Engineer: The target is a Corallococcus CdiI immunity protein domain-containing protein: MSGLPPDDVLADYLAQELRPDANRAQGMLNVLASLRQGRRERWDVTGETWSLELNRARASIHSEVAIPGRSQDLPLEEFEDAIRSWLEFMELSRAH

The starting nanobody, numbered sequentially along its chain, is: EVQLVESGGGLVQAGGSLRLSCVASGIISYLHVSAWYRQPPGNERDWVATILASIAEYADSVKGRFTVSRDNAKNTLYLQMNSLEPEDTATYYCWDRYRDIWGQGTLVTVSS

Modelled complex:
């Protein structure tokens, strides 16, 4: 059944934080590039709905509103793949 | 290397339902975009639905009637088609964006 996940924190983060604005996804790719190039060691943000902790190896996504707290930890490269896939998803949806 | 095979098509009366399956011969990441397209007889291939993880978008003509989903354990993408209309008659294809591969298609014929 579509839309009834296994607990898919990444999907909810993409849809809630990045859905309306390709600029947010592009900004995240710039942050990821700075981590990969060594211009920063980590990047953390705590929002009202979501917190994100990035380092050169891993991304950790935390829901600030779920009980119990929902989180997902994945390799940084997979997080980057997901951000790029999200841009592709939005482009395909907009073209149609 | 990886191949996609659609199945579940057939002849159905208007108002009926069908569920299409697209089975991949290898692992397709749910972090990659997948889609369903359809090609009505004598026409161009039209977009039906796109899915990324548990997030889906649909063509206006099928919203509320069609549902895309996936079963990652089975490497299978589904298209549940309800309230079928003769205009839904087409060959349905699944597509994996990452590898840019298509299945061979499965024919759906909706009779009035």
């Amino acid at each position: 059944m579509s839309g009834l996940p296994p607990d898919d924190v990444l999907a909810d983060y993409l849809a809630q934080e990045l859905r309306p604005d390709a600029n947010r996804a592009q900004g995240m790719l710039n942050v990821l590039a700075s981590l990969r190039q060594g211009r920063r060691e980590r990047w953390d943000v705590t929002g009202e709905t979501w917190s994100l902790e990035l380092n050169r190896a891993r991304a950790s996504i935390h829901s600030e509103v779920a009980i119990p707290g929902r989180s997902q930890d994945l390799p940084l490269e997979e997080f980057e793949d997901a951000i790029r896939s999200w841009l592709e998803f939005m482009e395909l949806s907009r073209a149609h | 290397e990886v191949q996609l095979v659609e199945s579940g098509g057939g002849l159905v009366q208007a108002g009926g339902s069908l569920r299409l399956s697209c089975v991949a011969s290898g692992i397709i990441s749910y972090l990659h975009v997948s889609a369903w397209y359809r090609q009505p007889p004598g026409n161009e291939r039209d977009w039906v639905a796109t899915i990324l993880a548990s997030i889906a978008e649909y063509a206006d003509s099928v919203k509320g009637r069609f549902t895309v989903s996936r079963d990652n354990a089975k490497n299978t993408l589904y298209l549940q088609m309800n309230s079928l209309e003769p205009e839904d008659t087409a060959t349905y294809y699944c597509w994996d964006r990452y590898r840019d591969i298509w299945g061979q298609g499965t024919l759906v014929t909706v009779s009035s």

Where do they meet?

Analyst: Every structure and binding effect here is computed, not observed. The site is mostly helical. The binder's CDR1 touches target Leu10, Glu78 and Ser85, its CDR2 covers Ala11, Ala15, Trp86 and Phe89, and its CDR3 meets Glu88 and Leu92.

Engineer: What would you expect Tyr98→Arg, in CDR3, to do to binding?

Analyst: Probably strengthen it. The tyrosine has no steady contact, whereas arginine forms salt bridges with target Asp81 and Glu88 and a hydrogen bond to Ser85. A long, positive side chain seems to suit this acidic patch. This mutant becomes the working design.

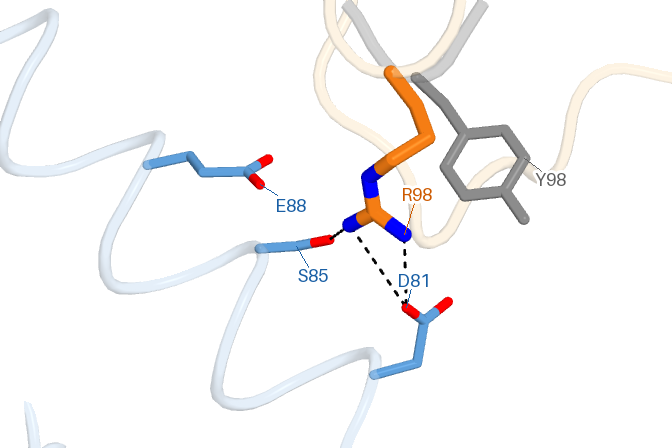
Tyr98→Arg beside target Asp81, Ser85 and Glu88, with the old side chain gray, the new orange and the target blue. Only one of the repeated predictions is pictured each time, with dashes for its possible hydrogen bonds; some don't hold up in repeat predictions, and the text doesn't count them.

Engineer: What's the verdict on Tyr30→Arg + Ala56→Thr?

Analyst: Favorable: stronger predicted binding. In CDR1, the tyrosine's packing and hydrogen bond with target Asp7 give way to a salt bridge with Asp8, which also gains hydrogen bonds from binder Ser54. In CDR2, residue 56 only grazes target Phe89 either way. Charge pairing may help, though neither substitution is isolated. Both carry forward.

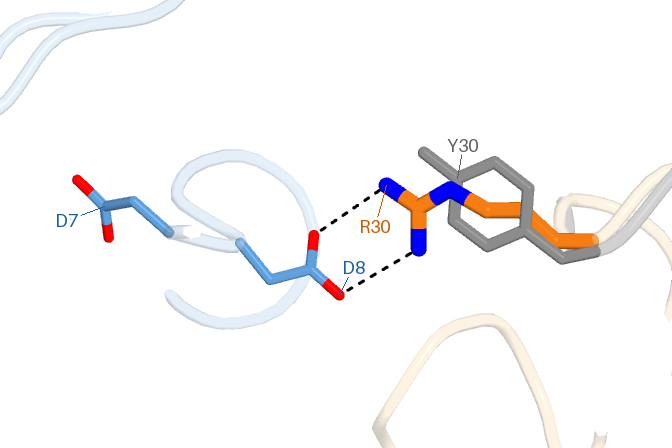
Tyr30→Arg with target Asp7 and Asp8.

Engineer: If Glu57→Asp were the only difference from the working design, would binding remain the same?

Analyst: Yes, roughly, in the prediction. The shorter CDR2 acid still touches target Phe89 and hydrogen-bonds to Ser93, though it no longer packs against that serine. Glu57 stays.

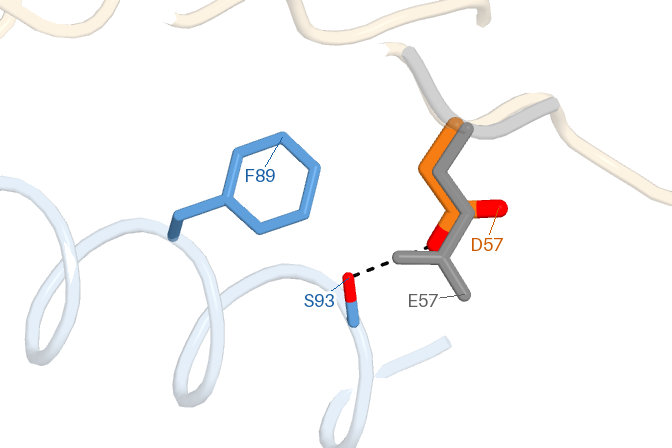
Glu57→Asp with target Phe89 and Ser93.

Engineer: What do you expect from Ile51→Val + Leu52→Tyr, in CDR2?

Analyst: Probably much weaker binding. Residue 51 hardly meets the target either way. Tyrosine keeps leucine's contacts with target Ser85, Trp86 and Phe89, adding Leu14 and a hydrogen bond to Ala82's backbone. But binder Val33, Ser54 and Ile55 lose contacts, so the ring may displace its neighbors. Neither substitution is kept.

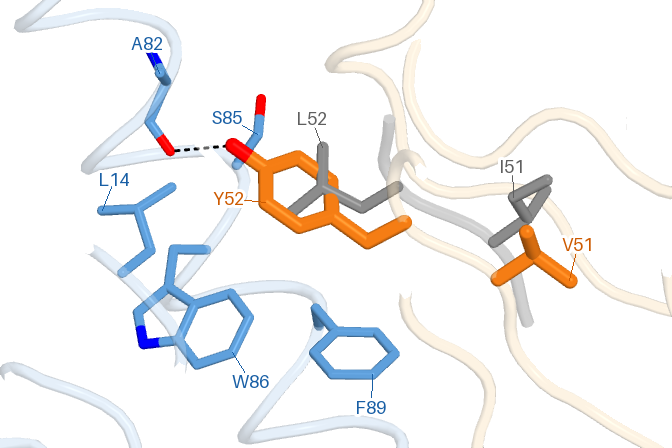
Ile51→Val + Leu52→Tyr with target Leu14, Ala82, Ser85, Trp86 and Phe89.

Engineer: And the verdict on Leu31→Phe + Ser54→Asp?

Analyst: Unfavorable: much weaker predicted binding. Phenylalanine extends this CDR1 position's packing from target Leu10 to Leu14 and Ala82. In CDR2, aspartate replaces serine's hydrogen bonds to target Asp8 with a like charge close by. Repulsion or crowding could be responsible, and both substitutions are dropped.

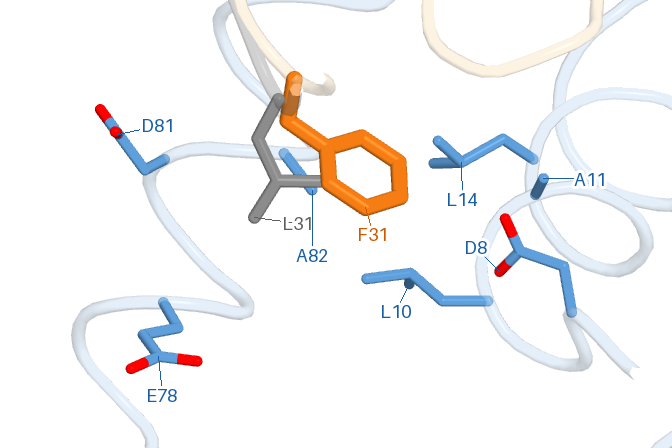
Leu31→Phe amid target Asp8, Leu10, Leu14 and Ala82.

Engineer: With Ala53→Leu alone, would binding remain the same?

Analyst: No, it is predicted to increase greatly. This CDR2 alanine only brushes target Asp8 and Ala11, while leucine packs against Asp7, Leu10 and Ala11, plausibly filling an empty, partly hydrophobic space. Binder Arg30 also switches its salt bridging from target Asp8 to Asp7 and Glu78, though binder Leu31 and Ser54 each give up some contact. This is the new working design.

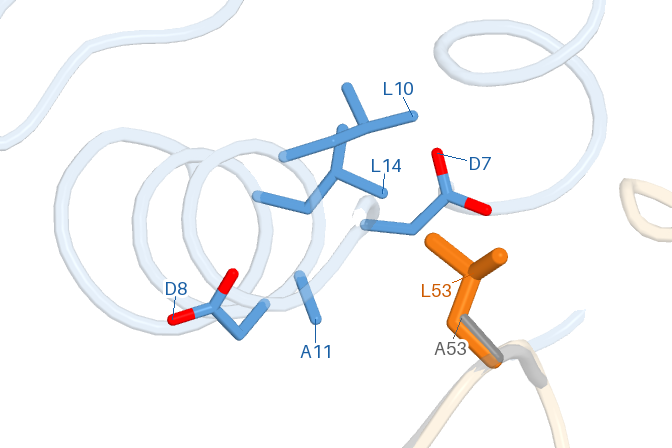
Ala53→Leu with target Asp7, Asp8, Leu10, Ala11 and Leu14.

Engineer: What would Arg30→Gln + Ile55→Glu do?

Analyst: Probably weaken binding greatly. Neutral glutamine loses the salt bridges to target Asp7 and Glu78 and touches Pro5 instead. Glutamate loses target Ala11 and puts a charge against the rings of Trp86 and Phe89. Either could be costly, and neither is kept.

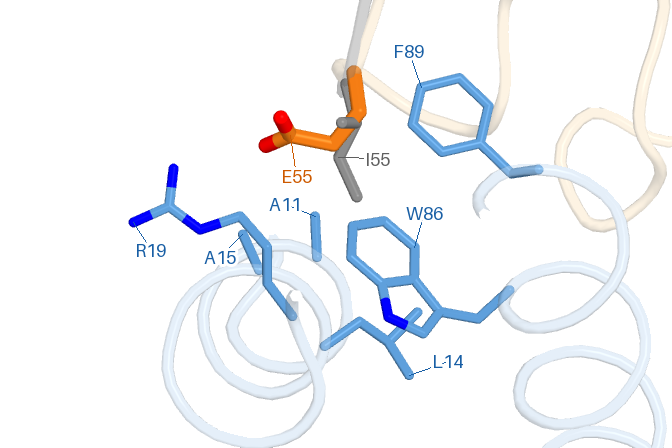
Ile55→Glu near target Ala11, Trp86 and Phe89.

Engineer: What's the verdict on Leu53→Phe + Thr56→Gln?

Analyst: Unfavorable: weaker modelled binding. Phenylalanine retains leucine's partners and adds target Leu14, residue 56 stays peripheral, and binder Glu57 stops packing on target Ser93. These contacts offer no clear explanation. The working design stands.

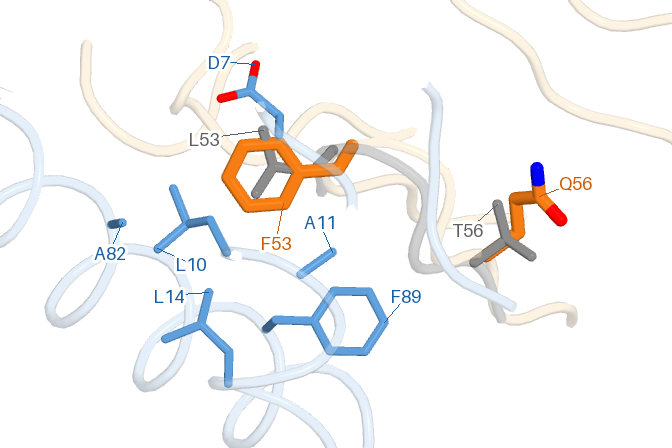
Leu53→Phe + Thr56→Gln with target Asp7, Leu10, Ala11, Leu14 and Phe89.

Engineer: Would binding remain the same with Ile51→Leu + Leu52→Ile?

Analyst: No, it is predicted to fall sharply. Residue 51 remains marginal, while Ile52 keeps target Trp86 and Phe89 but loses Ser85. Branching nearer the backbone may spoil the fit, although the change at 51 could also disturb the loop. Both are discarded.

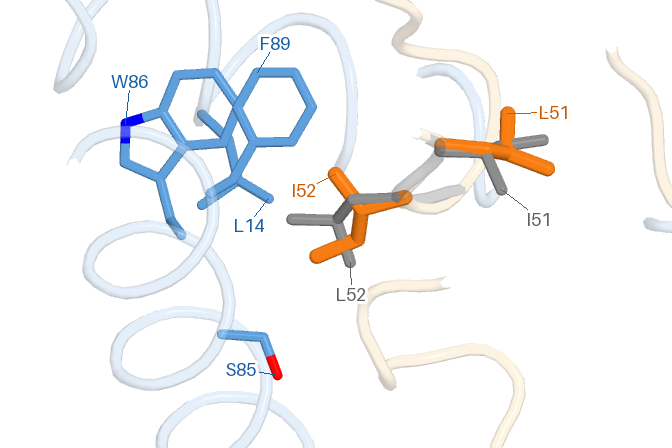
Ile51→Leu + Leu52→Ile with target Leu14, Ser85, Trp86 and Phe89.

Engineer: What would you expect of Ile51→Asp + Glu57→Ala?

Analyst: Probably far weaker binding, with no reliable placement on the target, so the new contacts are unknown. Alanine cannot make glutamate's hydrogen bond to target Ser93. Ile51 scarcely touches the target but may support CDR2 from within, where a charge would fit poorly. Neither change carries forward.

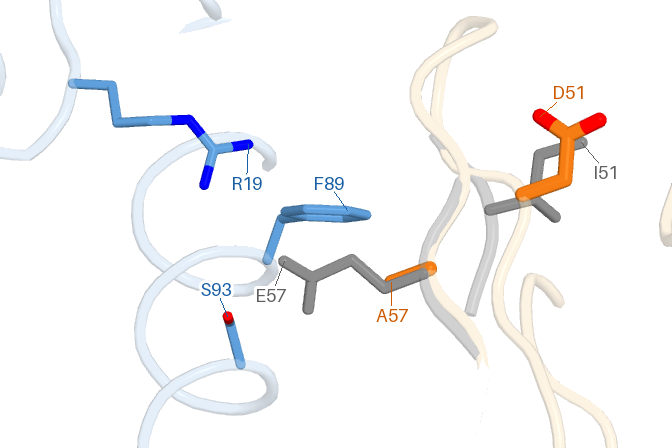
Ile51→Asp + Glu57→Ala overlaid on the working design's pose, near target Arg19, Phe89 and Ser93.

Engineer: Your verdict on Thr56→Arg?

Analyst: Indifferent: no real predicted change. Like threonine, arginine only skims target Phe89, and it finds no acidic partner. Thr56 stays.

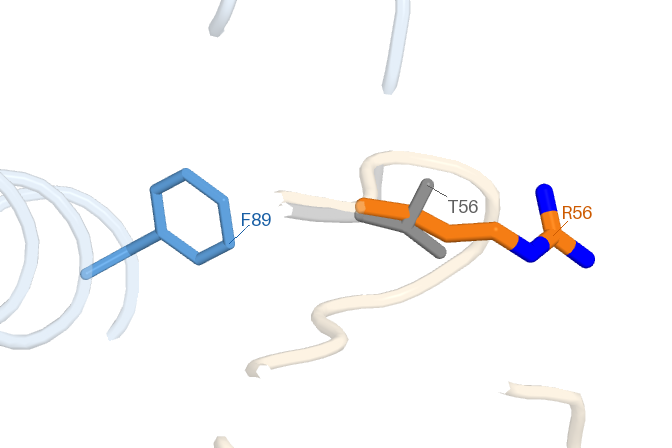
Thr56→Arg beside target Phe89.

Engineer: If Leu53→His were the only difference, would binding hold steady?

Analyst: No, a large decrease is predicted. Histidine hydrogen-bonds to the backbone of target Asp7 but loses Leu10, and binder Arg30 loses its salt bridge to target Glu78. A polar ring seems a poor replacement for hydrophobic packing, so Leu53 stays.

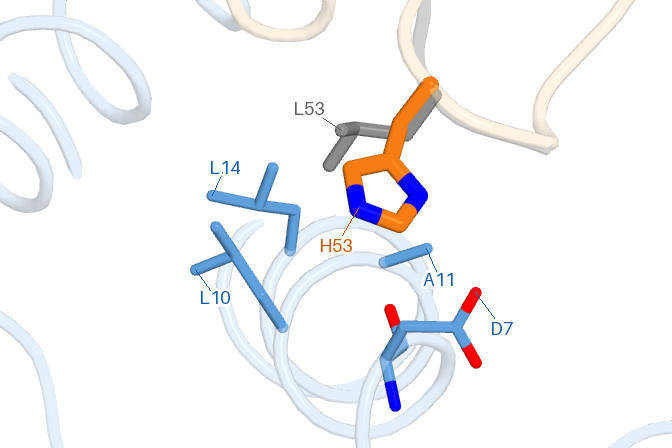
Leu53→His with target Asp7, Leu10, Ala11 and Leu14.

Engineer: What would Ile55→Leu do to binding?

Analyst: Probably almost nothing. Leucine keeps target Ala11, Trp86 and Phe89 and adds Ala15, while binder Glu57 loses its hydrogen bond to target Ser93. Either aliphatic shape appears to fit, and Ile55 remains.

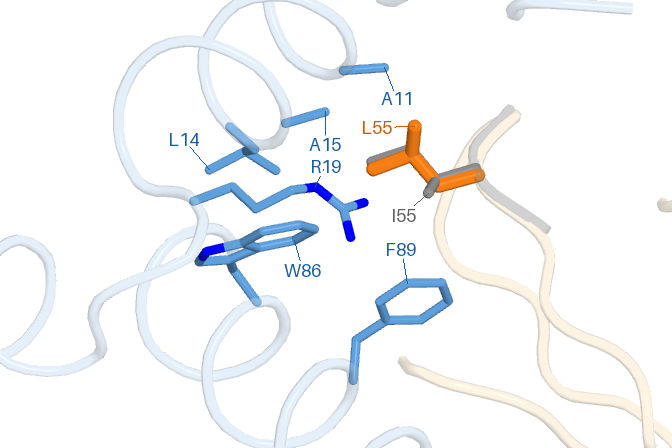
Ile55→Leu with target Ala11, Ala15, Trp86 and Phe89.

Engineer: What's the verdict on Leu53→Phe by itself?

Analyst: Unfavorable: weaker predicted binding, so it could account for the earlier decline alongside Thr56→Gln. The ring again adds target Leu14 to Asp7, Leu10 and Ala11. With no contact lost, the cause is unclear, though the space may suit leucine's smaller, flexible shape. Leucine is retained.

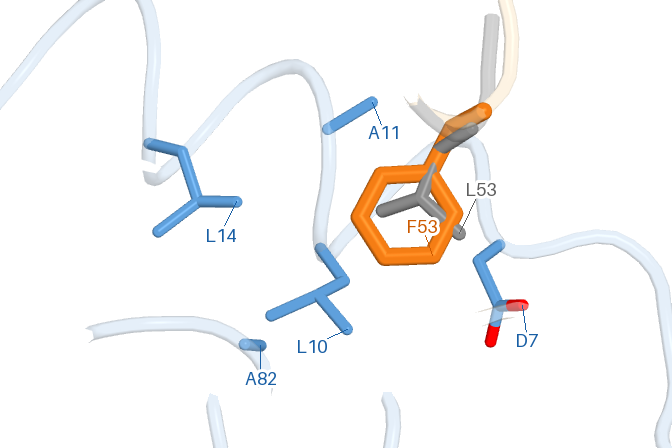
Leu53→Phe with target Asp7, Leu10, Ala11, Leu14 and Ala82.

Engineer: Would Leu52→Arg leave binding the same?

Analyst: No, it is expected to drop steeply, and the complex has no trustworthy arrangement. Leucine sits against target Ser85, Trp86 and Phe89, a largely aromatic surface where burying a charge is probably costly. Leu52 stays.

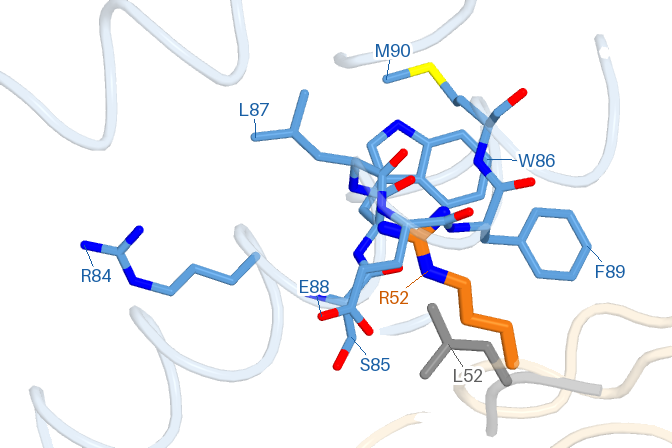
Leu52→Arg overlaid on the working design's pose, beside target Ser85, Trp86 and Phe89.

Engineer: What do you expect Ile55→Tyr to do?

Analyst: Probably weaken binding. Tyrosine keeps isoleucine's partners and also reaches target Ser2 and Ala15, so the contacts alone don't explain it. Its bulk or hydroxyl may suit this hydrophobic spot less well. It is not adopted.

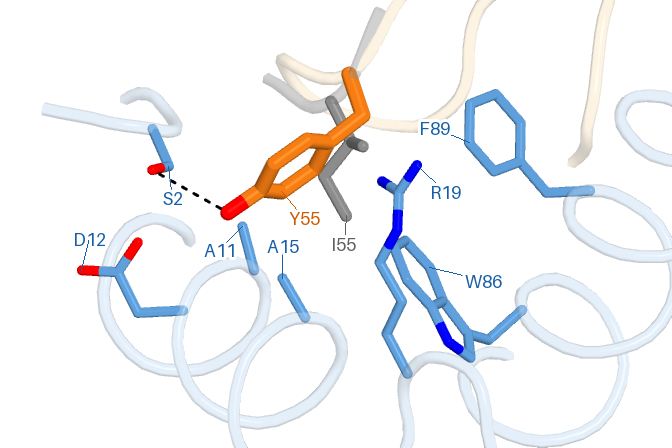
Ile55→Tyr with target Ser2, Ala11, Ala15, Trp86 and Phe89.

Engineer: And the verdict on Leu52→Lys?

Analyst: Unfavorable: far weaker predicted binding, with the binder's position uncertain. Like arginine, lysine would bring a charge to where leucine meets target Trp86 and Phe89. The working design is unchanged.

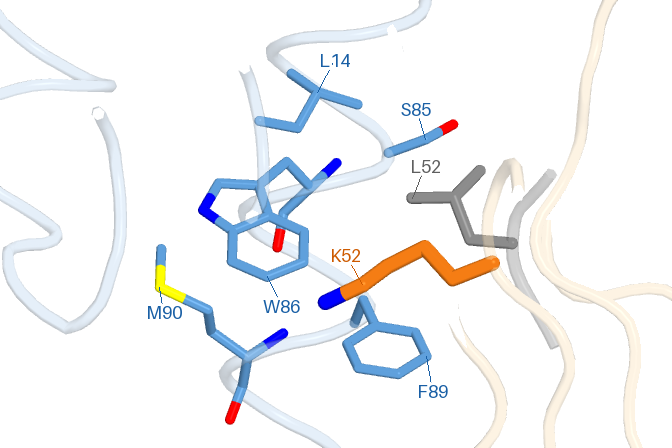
Lys52 replacing leucine, overlaid on the working design's pose near target Ser85, Trp86 and Phe89.

Engineer: With only Leu52→Pro, would binding remain the same?

Analyst: No, a large decrease is predicted, again without a dependable binding geometry. Proline is nonpolar but short, and it constrains the backbone, so it may neither reproduce leucine's packing nor preserve CDR2's shape. Leucine stays.

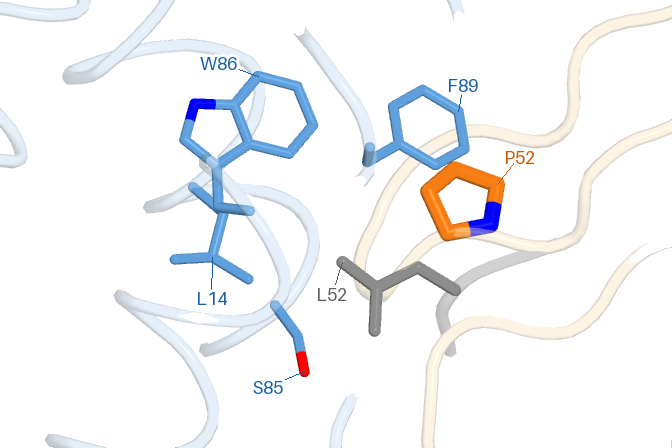
Leu52→Pro overlaid on the working design's pose, near target Leu14, Ser85, Trp86 and Phe89.

Engineer: Which design is best overall?

Analyst: The one carrying Tyr30→Arg + Ala53→Leu + Ala56→Thr + Tyr98→Arg. It is predicted to bind far more strongly than the start, with a confidently modelled interface.

Its sequence is: EVQLVESGGGLVQAGGSLRLSCVASGIISRLHVSAWYRQPPGNERDWVATILLSITEYADSVKGRFTVSRDNAKNTLYLQMNSLEPEDTATYYCWDRRRDIWGQGTLVTVSS

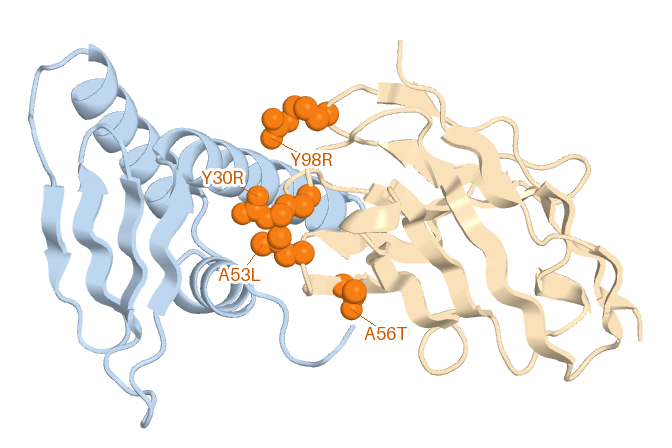
The final complex, with the target pale blue, the binder pale orange and side chains differing from the start as orange spheres.

Engineer: So what does this target want from a binder?

Analyst: The predictions favor an aliphatic CDR2 center flanked by positive charges. That means binder Leu52 against target Ser85, Trp86 and Phe89, binder Leu53 against target Asp7, Leu10 and Ala11, and isoleucine or leucine at 55 against target Ala11, Trp86 and Phe89.

At the edges, they favor binder Arg98 facing target Asp81 and Glu88 and, less clearly isolated, binder Arg30 facing target Asp7 and Glu78. Binder Leu31 contributes a backbone hydrogen bond to target Ser85. Position 56 tolerates threonine or arginine, and 57 either acid.

They disfavor charge or proline at 52, and aromatic rings at 53 or 55 even when these touch more of the target. Replacing Ile51, enlarging Leu31 or placing an acid at 54 or 55 also looks risky, though that evidence comes only from paired substitutions.